The target is an anti-sigma factor antagonist from Bacillota, and the binder is a nanobody. The site combines an exposed strand with the face of a neighboring helix.

Target sequence: MDNHIEIEKVHHLLIVHFYGEIDSVMAPVYRGQLSDLIDESEEDVIFDFEKTSFIDSSGIGLVLGRYNQLRFEHRTLILTGLNPVAYRLFELTGMFQIMPYYESIERLKEGTL

Starting nanobody: EVQLVESGGGLVQPGGSLRLSCAASGFTISTYTMGWFRQAPGQEREFVALISSPGSLIDYSDSARGRFTISRDNAKNTVYLQMNSLKPEDTGVYFCAASSKRYSRSPESYIYWGQGTQVTVSS

Structure prediction before any mutation:
Amino acid sequence: MDNHIEIEKVHHLLIVHFYGEIDSVMAPVYRGQLSDLIDESEEDVIFDFEKTSFIDSSGIGLVLGRYNQLRFEHRTLILTGLNPVAYRLFELTGMFQIMPYYESIERLKEGTL
Amino acid sequence: EVQLVESGGGLVQPGGSLRLSCAASGFTISTYTMGWFRQAPGQEREFVALISSPGSLIDYSDSARGRFTISRDNAKNTVYLQMNSLKPEDTGVYFCAASSKRYSRSPESYIYWGQGTQVTVSS
Repeated sequence: MDNHIEIEKVHHLLIVHFYGEIDSVMAPVYRGQLSDLIDESEEDVIFDFEKTSFIDSSGIGLVLGRYNQLRFEHRTLILTGLNPVAYRLFELTGMFQIMPYYESIERLKEGTL
Repeated sequence: EVQLVESGGGLVQPGGSLRLSCAASGFTISTYTMGWFRQAPGQEREFVALISSPGSLIDYSDSARGRFTISRDNAKNTVYLQMNSLKPEDTGVYFCAASSKRYSRSPESYIYWGQGTQVTVSS
């Protein structure tokens, strides 16, 4: 399965769809790409993990780095679509204490943040 | 000498399809973000699609999303744009471009440009 990301813009939200695995190999690649994306944009950002099959501590670091980058610009990072194993990892690392979480991207789009 | 050469343009009926190719020489596309832009007469050049190095980030304009597919073949040093369900509004000159940034929709961030290939969608 190809590991990649796709960008979508909806109602002044910037949605990043992650496909496949986010590990020590992909996280550095995504860091550079997402840093540039965030620098060139102004929207609040959604990370959608609905198609993400695996995420580890490298992936947590990726998410935290982008959270700090966005927070510096007073922009919000919103998380959605985590499978049960990934959800528990994010829960145990305290991610939901600092970033909002929605169960699915469809609920988020319906709510229009 | 750096060159980007687009091909595959032409006249097509609404609802039809075209596949554009962009062959690069003088540099290796594998480390560049490759993009497609288009320009209709009297209008500014607008973003259509991009695919980042190493190919793990893809983005489309709202008008292209769902109808166009960008891809790259690093071994052939070539970028493609598959255009389906073409509309008269898609008419214009299509340009291939390369940027050293990991992501940008802005034409100003692209340092190499092709000459363009004409796409005309008309009944």

Numbering runs sequentially along each chain and follows no antibody scheme. All structures and effects on binding here are computed predictions, not measurements.

At the start, the nanobody's CDR2 loop pairs its backbone with target strand residues Ile5 and Ile7 and also reaches Gln33 on the helix. CDR3 follows that helix past the target's Gly32, Gln33, Asp36, Leu37 and Glu40. Each candidate alters the nanobody and is compared with the baseline, the best design so far.

In CDR3, Arg102 lies against target Gly32, Gln33 and Asp36, holding Asp36 through a salt bridge and a backbone hydrogen bond. Would Arg102Pro be worth keeping? Not especially; predicted binding barely changes, and arginine stays. Proline still meets Gly32 and Gln33 but lets go of Asp36. The nanobody's Tyr103 may compensate, gaining a backbone hydrogen bond to Asp36 and contact with Glu40.

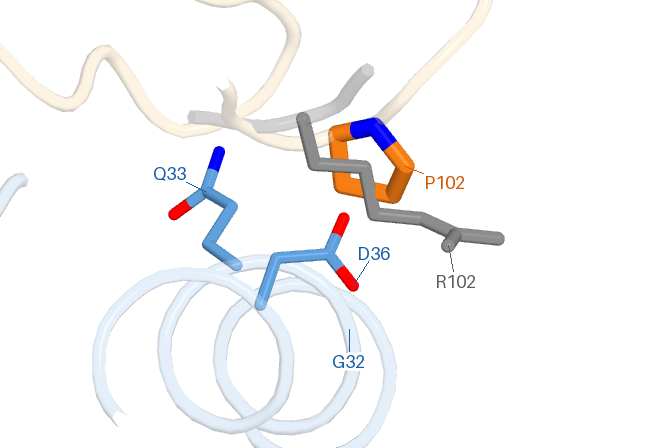
Arg102Pro is shown with the old side chain in gray, the new one in orange and target Gly32, Gln33 and Asp36 in blue. Each close-up shows one of several predicted models, with close polar atoms joined by dashes; the text goes by what most predictions agree on, which may be fewer bonds.

The nanobody's Arg105 bonds through its backbone to target Glu40 and sits near the like charge of target Lys9. Is it true that Arg105Lys would leave binding unaffected? No, binding is predicted to drop. No reliable bound arrangement emerges, so contacts cannot explain why, but positive charge alone seems insufficient here.

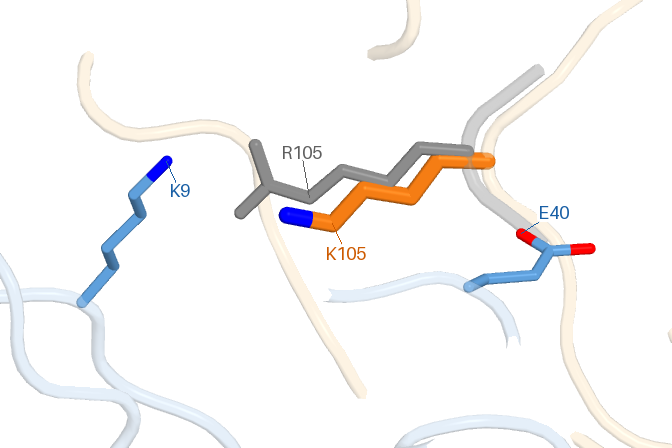
Arg105Lys is shown with target Lys9 and Glu40.

Next along CDR3, Ser106 only grazes target Glu40. Is the binder improved by Ser106Lys? It appears so in the prediction, and the substitution joins the baseline. Lysine rests against Glu40, probably helped by its longer reach and opposite charge.

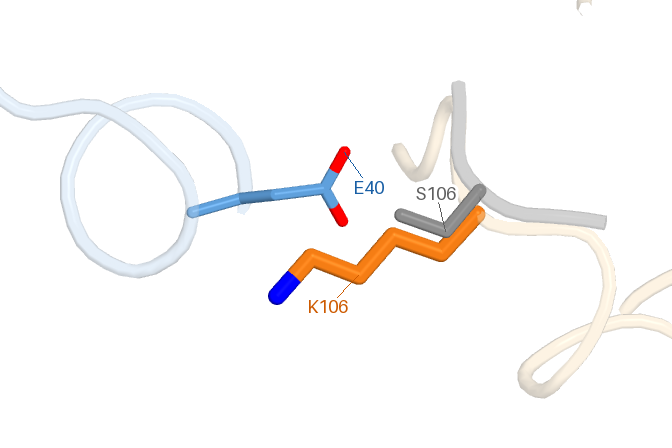
Ser106Lys is shown beside target Glu40.

The nanobody's Lys101 makes marginal contact with target Asp36. Where does Lys101Arg land relative to the baseline? On par in predicted binding, so lysine stays. Arginine does form a salt bridge with Asp36, but surface ion pairs often do little more than repay the cost of shedding water, which may be the case here.

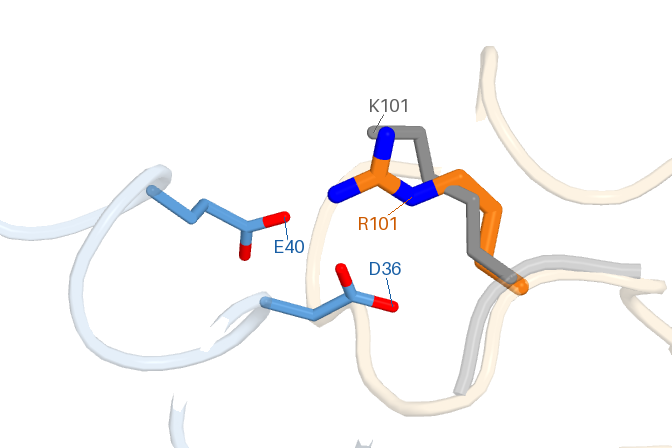
Lys101Arg is shown with target Asp36 and Glu40.

Arg105 still offers its backbone to target Glu40, close to target Lys9. Would swapping the baseline for Arg105His improve the binder? No, it is a predicted setback. Histidine keeps the Glu40 bond and removes the like-charge pairing, but the nanobody's Ile58 loses its backbone bond with target Ile7. Since lysine also falls short, arginine's length or flat guanidinium tip may matter.

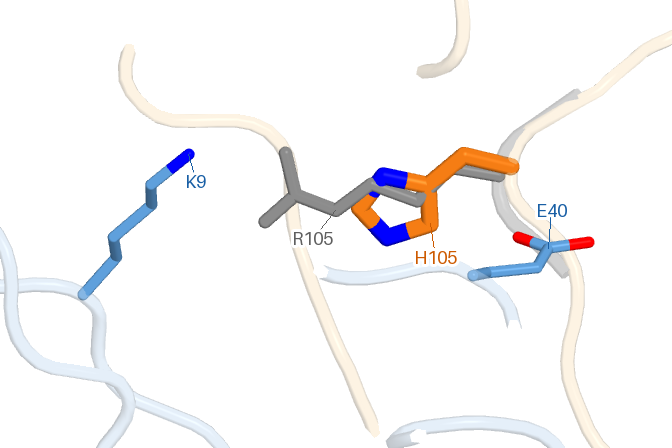
Arg105His is shown with target Lys9 and Glu40.

Ser104 in CDR3 hydrogen-bonds to target Glu40. Is Ser104His worth synthesizing for tighter binding? No, it is predicted to bind far worse. The candidate cannot be placed on the target with confidence; a bulky ring plausibly fits poorly where a small hydroxyl meets the carboxylate.

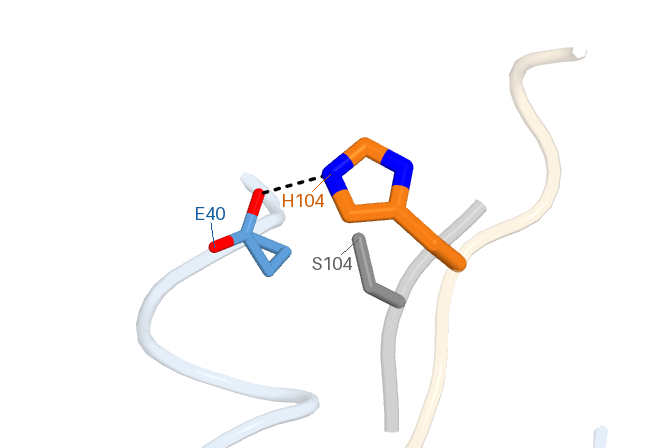
Ser104His is shown beside target Glu40.

In CDR2, Pro54 brushes target Val29 and Gln33. If Pro54Asp were adopted, would it be worth keeping? Yes, modelled binding improves, and it is carried forward. Aspartate touches those residues just as lightly, while the nanobody's Arg102 gains a hydrogen bond to the backbone of target Gly32. The benefit may be indirect, perhaps from freeing the loop of proline's constraint.

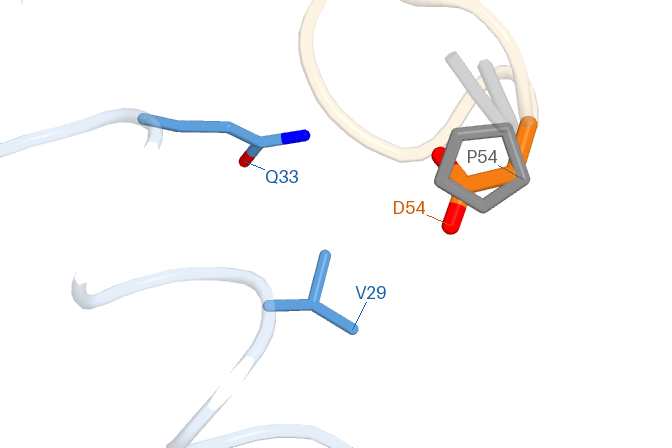
Pro54Asp is shown with target Val29 and Gln33.

The nanobody's Tyr103 leans on target Asp36 and Leu37. Would Tyr103Ile leave binding unaffected? No, predicted binding drops sharply. Isoleucine contacts Gln33 and Leu37, and the nanobody's Tyr60 meets target Glu6. However, Arg102 loses its hydrogen bonds to target Gly32 and Asp36, and Ser104 loses its bond to Glu40. Tyrosine seems to position its neighbors in a way the smaller, branched side chain cannot.

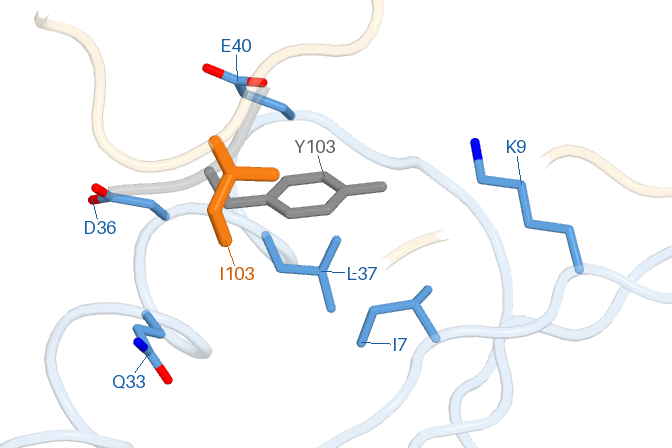
Tyr103Ile is shown with target Ile7, Lys9, Gln33, Asp36, Leu37 and Glu40.

Ser56 in CDR2 links strand and helix, pairing backbones with target Ile5 and hydrogen-bonding to target Gln33. Is the binder improved by Ser56Gly? It appears not; computed binding worsens greatly, with no dependable docking. Glycine removes the hydroxyl and loosens the backbone, and either could undo this link.

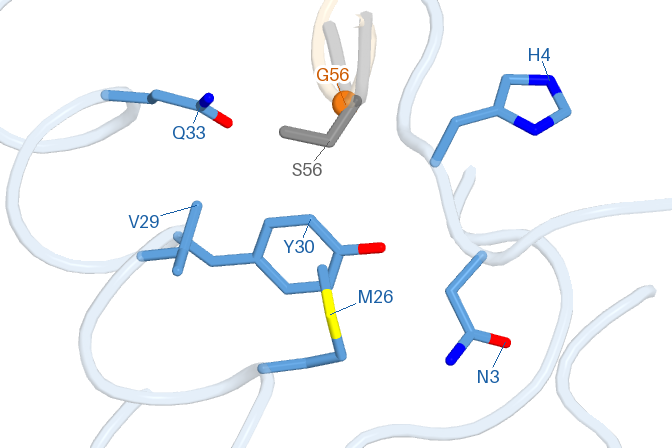
Ser56Gly is shown with target Asn3, His4, Met26, Val29, Tyr30 and Gln33.

Ser104Asn replaces the hydroxyl that bonds to target Glu40 with an amide. Where does this candidate land against the baseline? Below it in predicted binding. Asparagine bonds to Glu40 too, but the nanobody's Arg105 and Lys106 lose their hold on that residue, and Arg102 loses its backbone bond to target Asp36. The larger side chain probably keeps its own bond by displacing the loop.

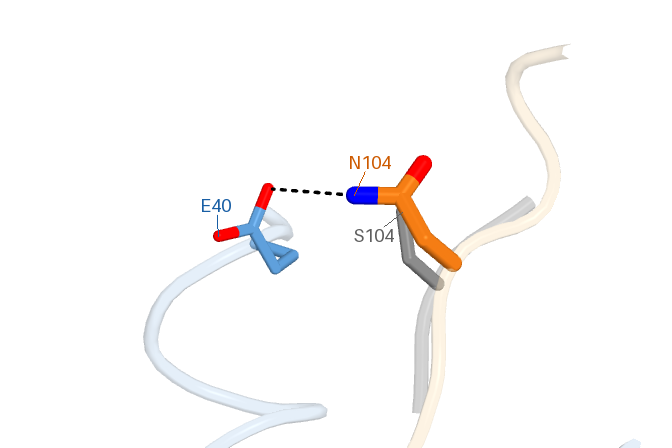
Ser104Asn is shown beside target Glu40.

Ser56Val alters the serine that bonds to target Ile5 and Gln33. Would trading the baseline for this candidate be an improvement? No, the prediction is a large setback, and the complex is left uncertain. Valine may crowd the site, but glycine's similar result suggests that the missing hydroxyl is the shared problem.

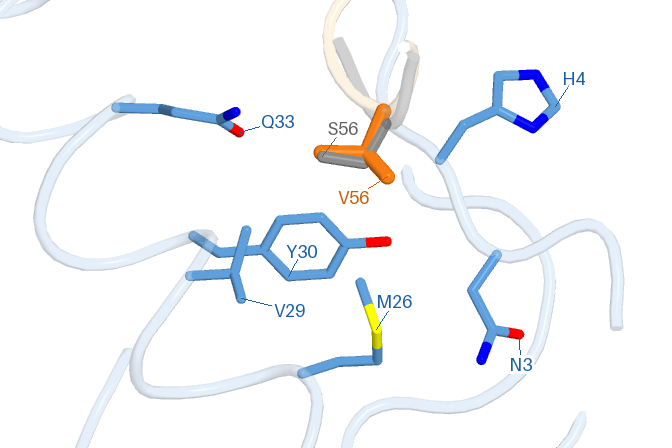
Ser56Val is shown with target Asn3, His4, Met26, Val29, Tyr30 and Gln33.

The baseline's Lys106 lies against target Glu40. Is Lys106Asp worth making if the goal is tighter binding? No, it is expected to bind worse. Aspartate scarcely reaches Glu40, and Arg102 loses its backbone bond to target Asp36. Together with the serine comparison, this suggests that a long, positive side chain suits the acidic partner.

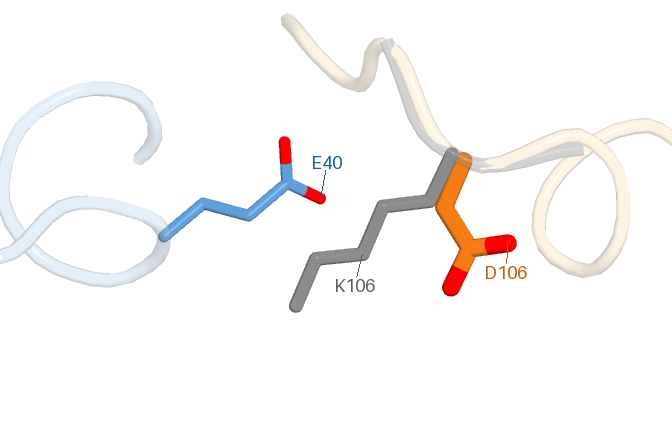
Lys106Asp is shown beside target Glu40.

Ser104Thr adds a methyl group to the serine that bonds to target Glu40. Would it be worth keeping? Yes, predicted binding improves, and this becomes the baseline. Threonine retains the bond, and the nanobody's Tyr103 now meets Glu40 as well. Unlike histidine or asparagine, threonine preserves serine's short reach, and its branch may steady the loop.

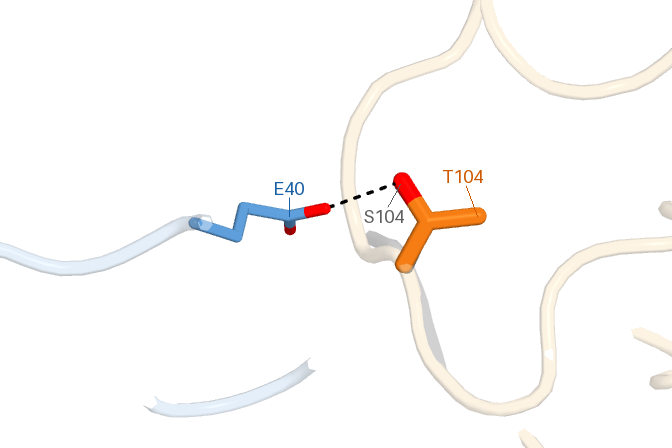
Ser104Thr is shown beside target Glu40.

Tyr103 now rests on target Leu37 and Glu40. Is it true that Tyr103Asp would make no difference? No, predicted binding falls steeply, and no trustworthy placement is found. As with isoleucine, losing the ring is a likely cause, and a negative charge near Glu40 may add to the cost.

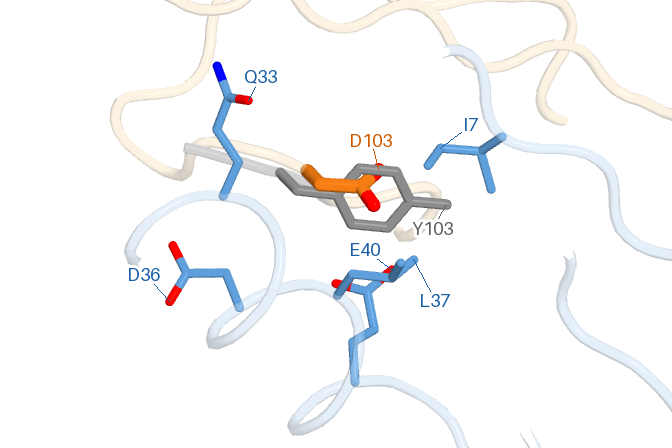
Tyr103Asp is laid onto the earlier design's pose, with target Ile7, Gln33, Asp36, Leu37 and Glu40.

In the current baseline, Arg102 contacts target Gly32 and Gln33 and bonds through its backbone to Asp36. Is the binder improved by Arg102Asp? It appears so; computed binding rises, and the substitution is kept. Aspartate preserves those contacts, and Tyr103 gains a backbone bond to target Asp36. Yet Asp102 sits near Asp36's like charge, Ile58 loses its backbone pairing with target Ile5 and Ile7, and framework Arg65 loses a salt bridge with target Glu6.

Backbone bonding to the helix may matter more here than charge. Still, proline gives Tyr103 the same bond without a gain, albeit while losing its own, so the contacts explain this result only in part.

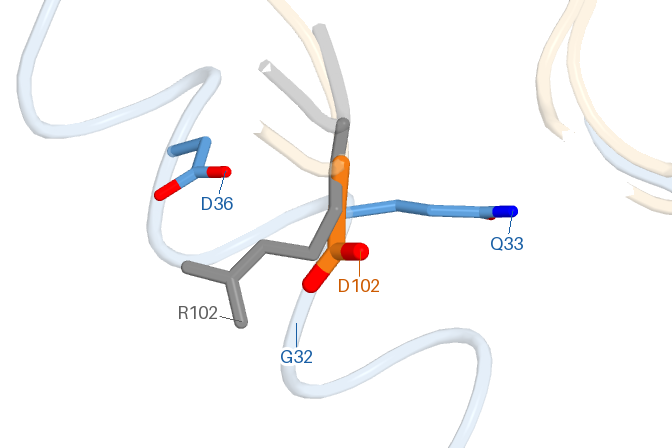
Arg102Asp is shown with target Gly32, Gln33 and Asp36.

Ile111 in CDR3 has no consistent contact with the target. Where does Ile111Asp land relative to the baseline? On par in predicted binding, so isoleucine stays. Aspartate finds no lasting partner either, which probably explains why such different chemistry matters so little.

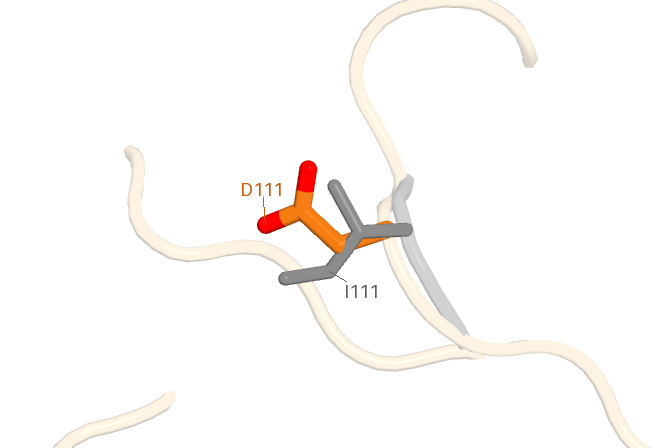
Ile111Asp is shown with no target residue close enough to draw.

The best design overall carries Pro54Asp/Arg102Asp/Ser104Thr/Ser106Lys. It is predicted to bind far better than the start, with a confidently modelled interface.

Final nanobody: EVQLVESGGGLVQPGGSLRLSCAASGFTISTYTMGWFRQAPGQEREFVALISSDGSLIDYSDSARGRFTISRDNAKNTVYLQMNSLKPEDTGVYFCAASSKDYTRKPESYIYWGQGTQVTVSS

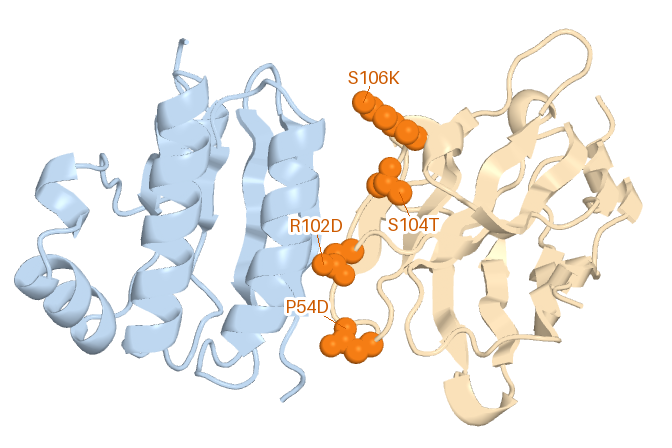
The whole final complex shows the target in pale blue, the nanobody in pale orange and the side chains that differ from the start as orange spheres.

The predictions favor a binder that holds both strand and helix. In CDR2, that means a small hydroxyl-bearing residue at position 56, where serine pairs with the backbone of target Ile5, touches His4 and bonds to Gln33. The nanobody's Ser52 also bonds to Gln33, while its Leu57 supplies nonpolar contact with target Ile5 and Ile7. Aspartate is preferred to proline at 54, despite little direct contact.

In CDR3, the predictions favor backbone bonds from positions 102 and 103 to target Asp36, with aspartate at 102 and tyrosine at 103 against target Leu37. Around target Glu40, they favor a compact hydroxyl at 104, preferably threonine, followed by arginine at 105 and a long, positive lysine at 106.

They argue against glycine or valine at 56, isoleucine or aspartate at 103, histidine or asparagine at 104, lysine or histidine at 105, and aspartate at 106. Charge matching alone is an unreliable guide to predicted binding on this helix, so judge each substitution also by what happens to its neighbors' contacts.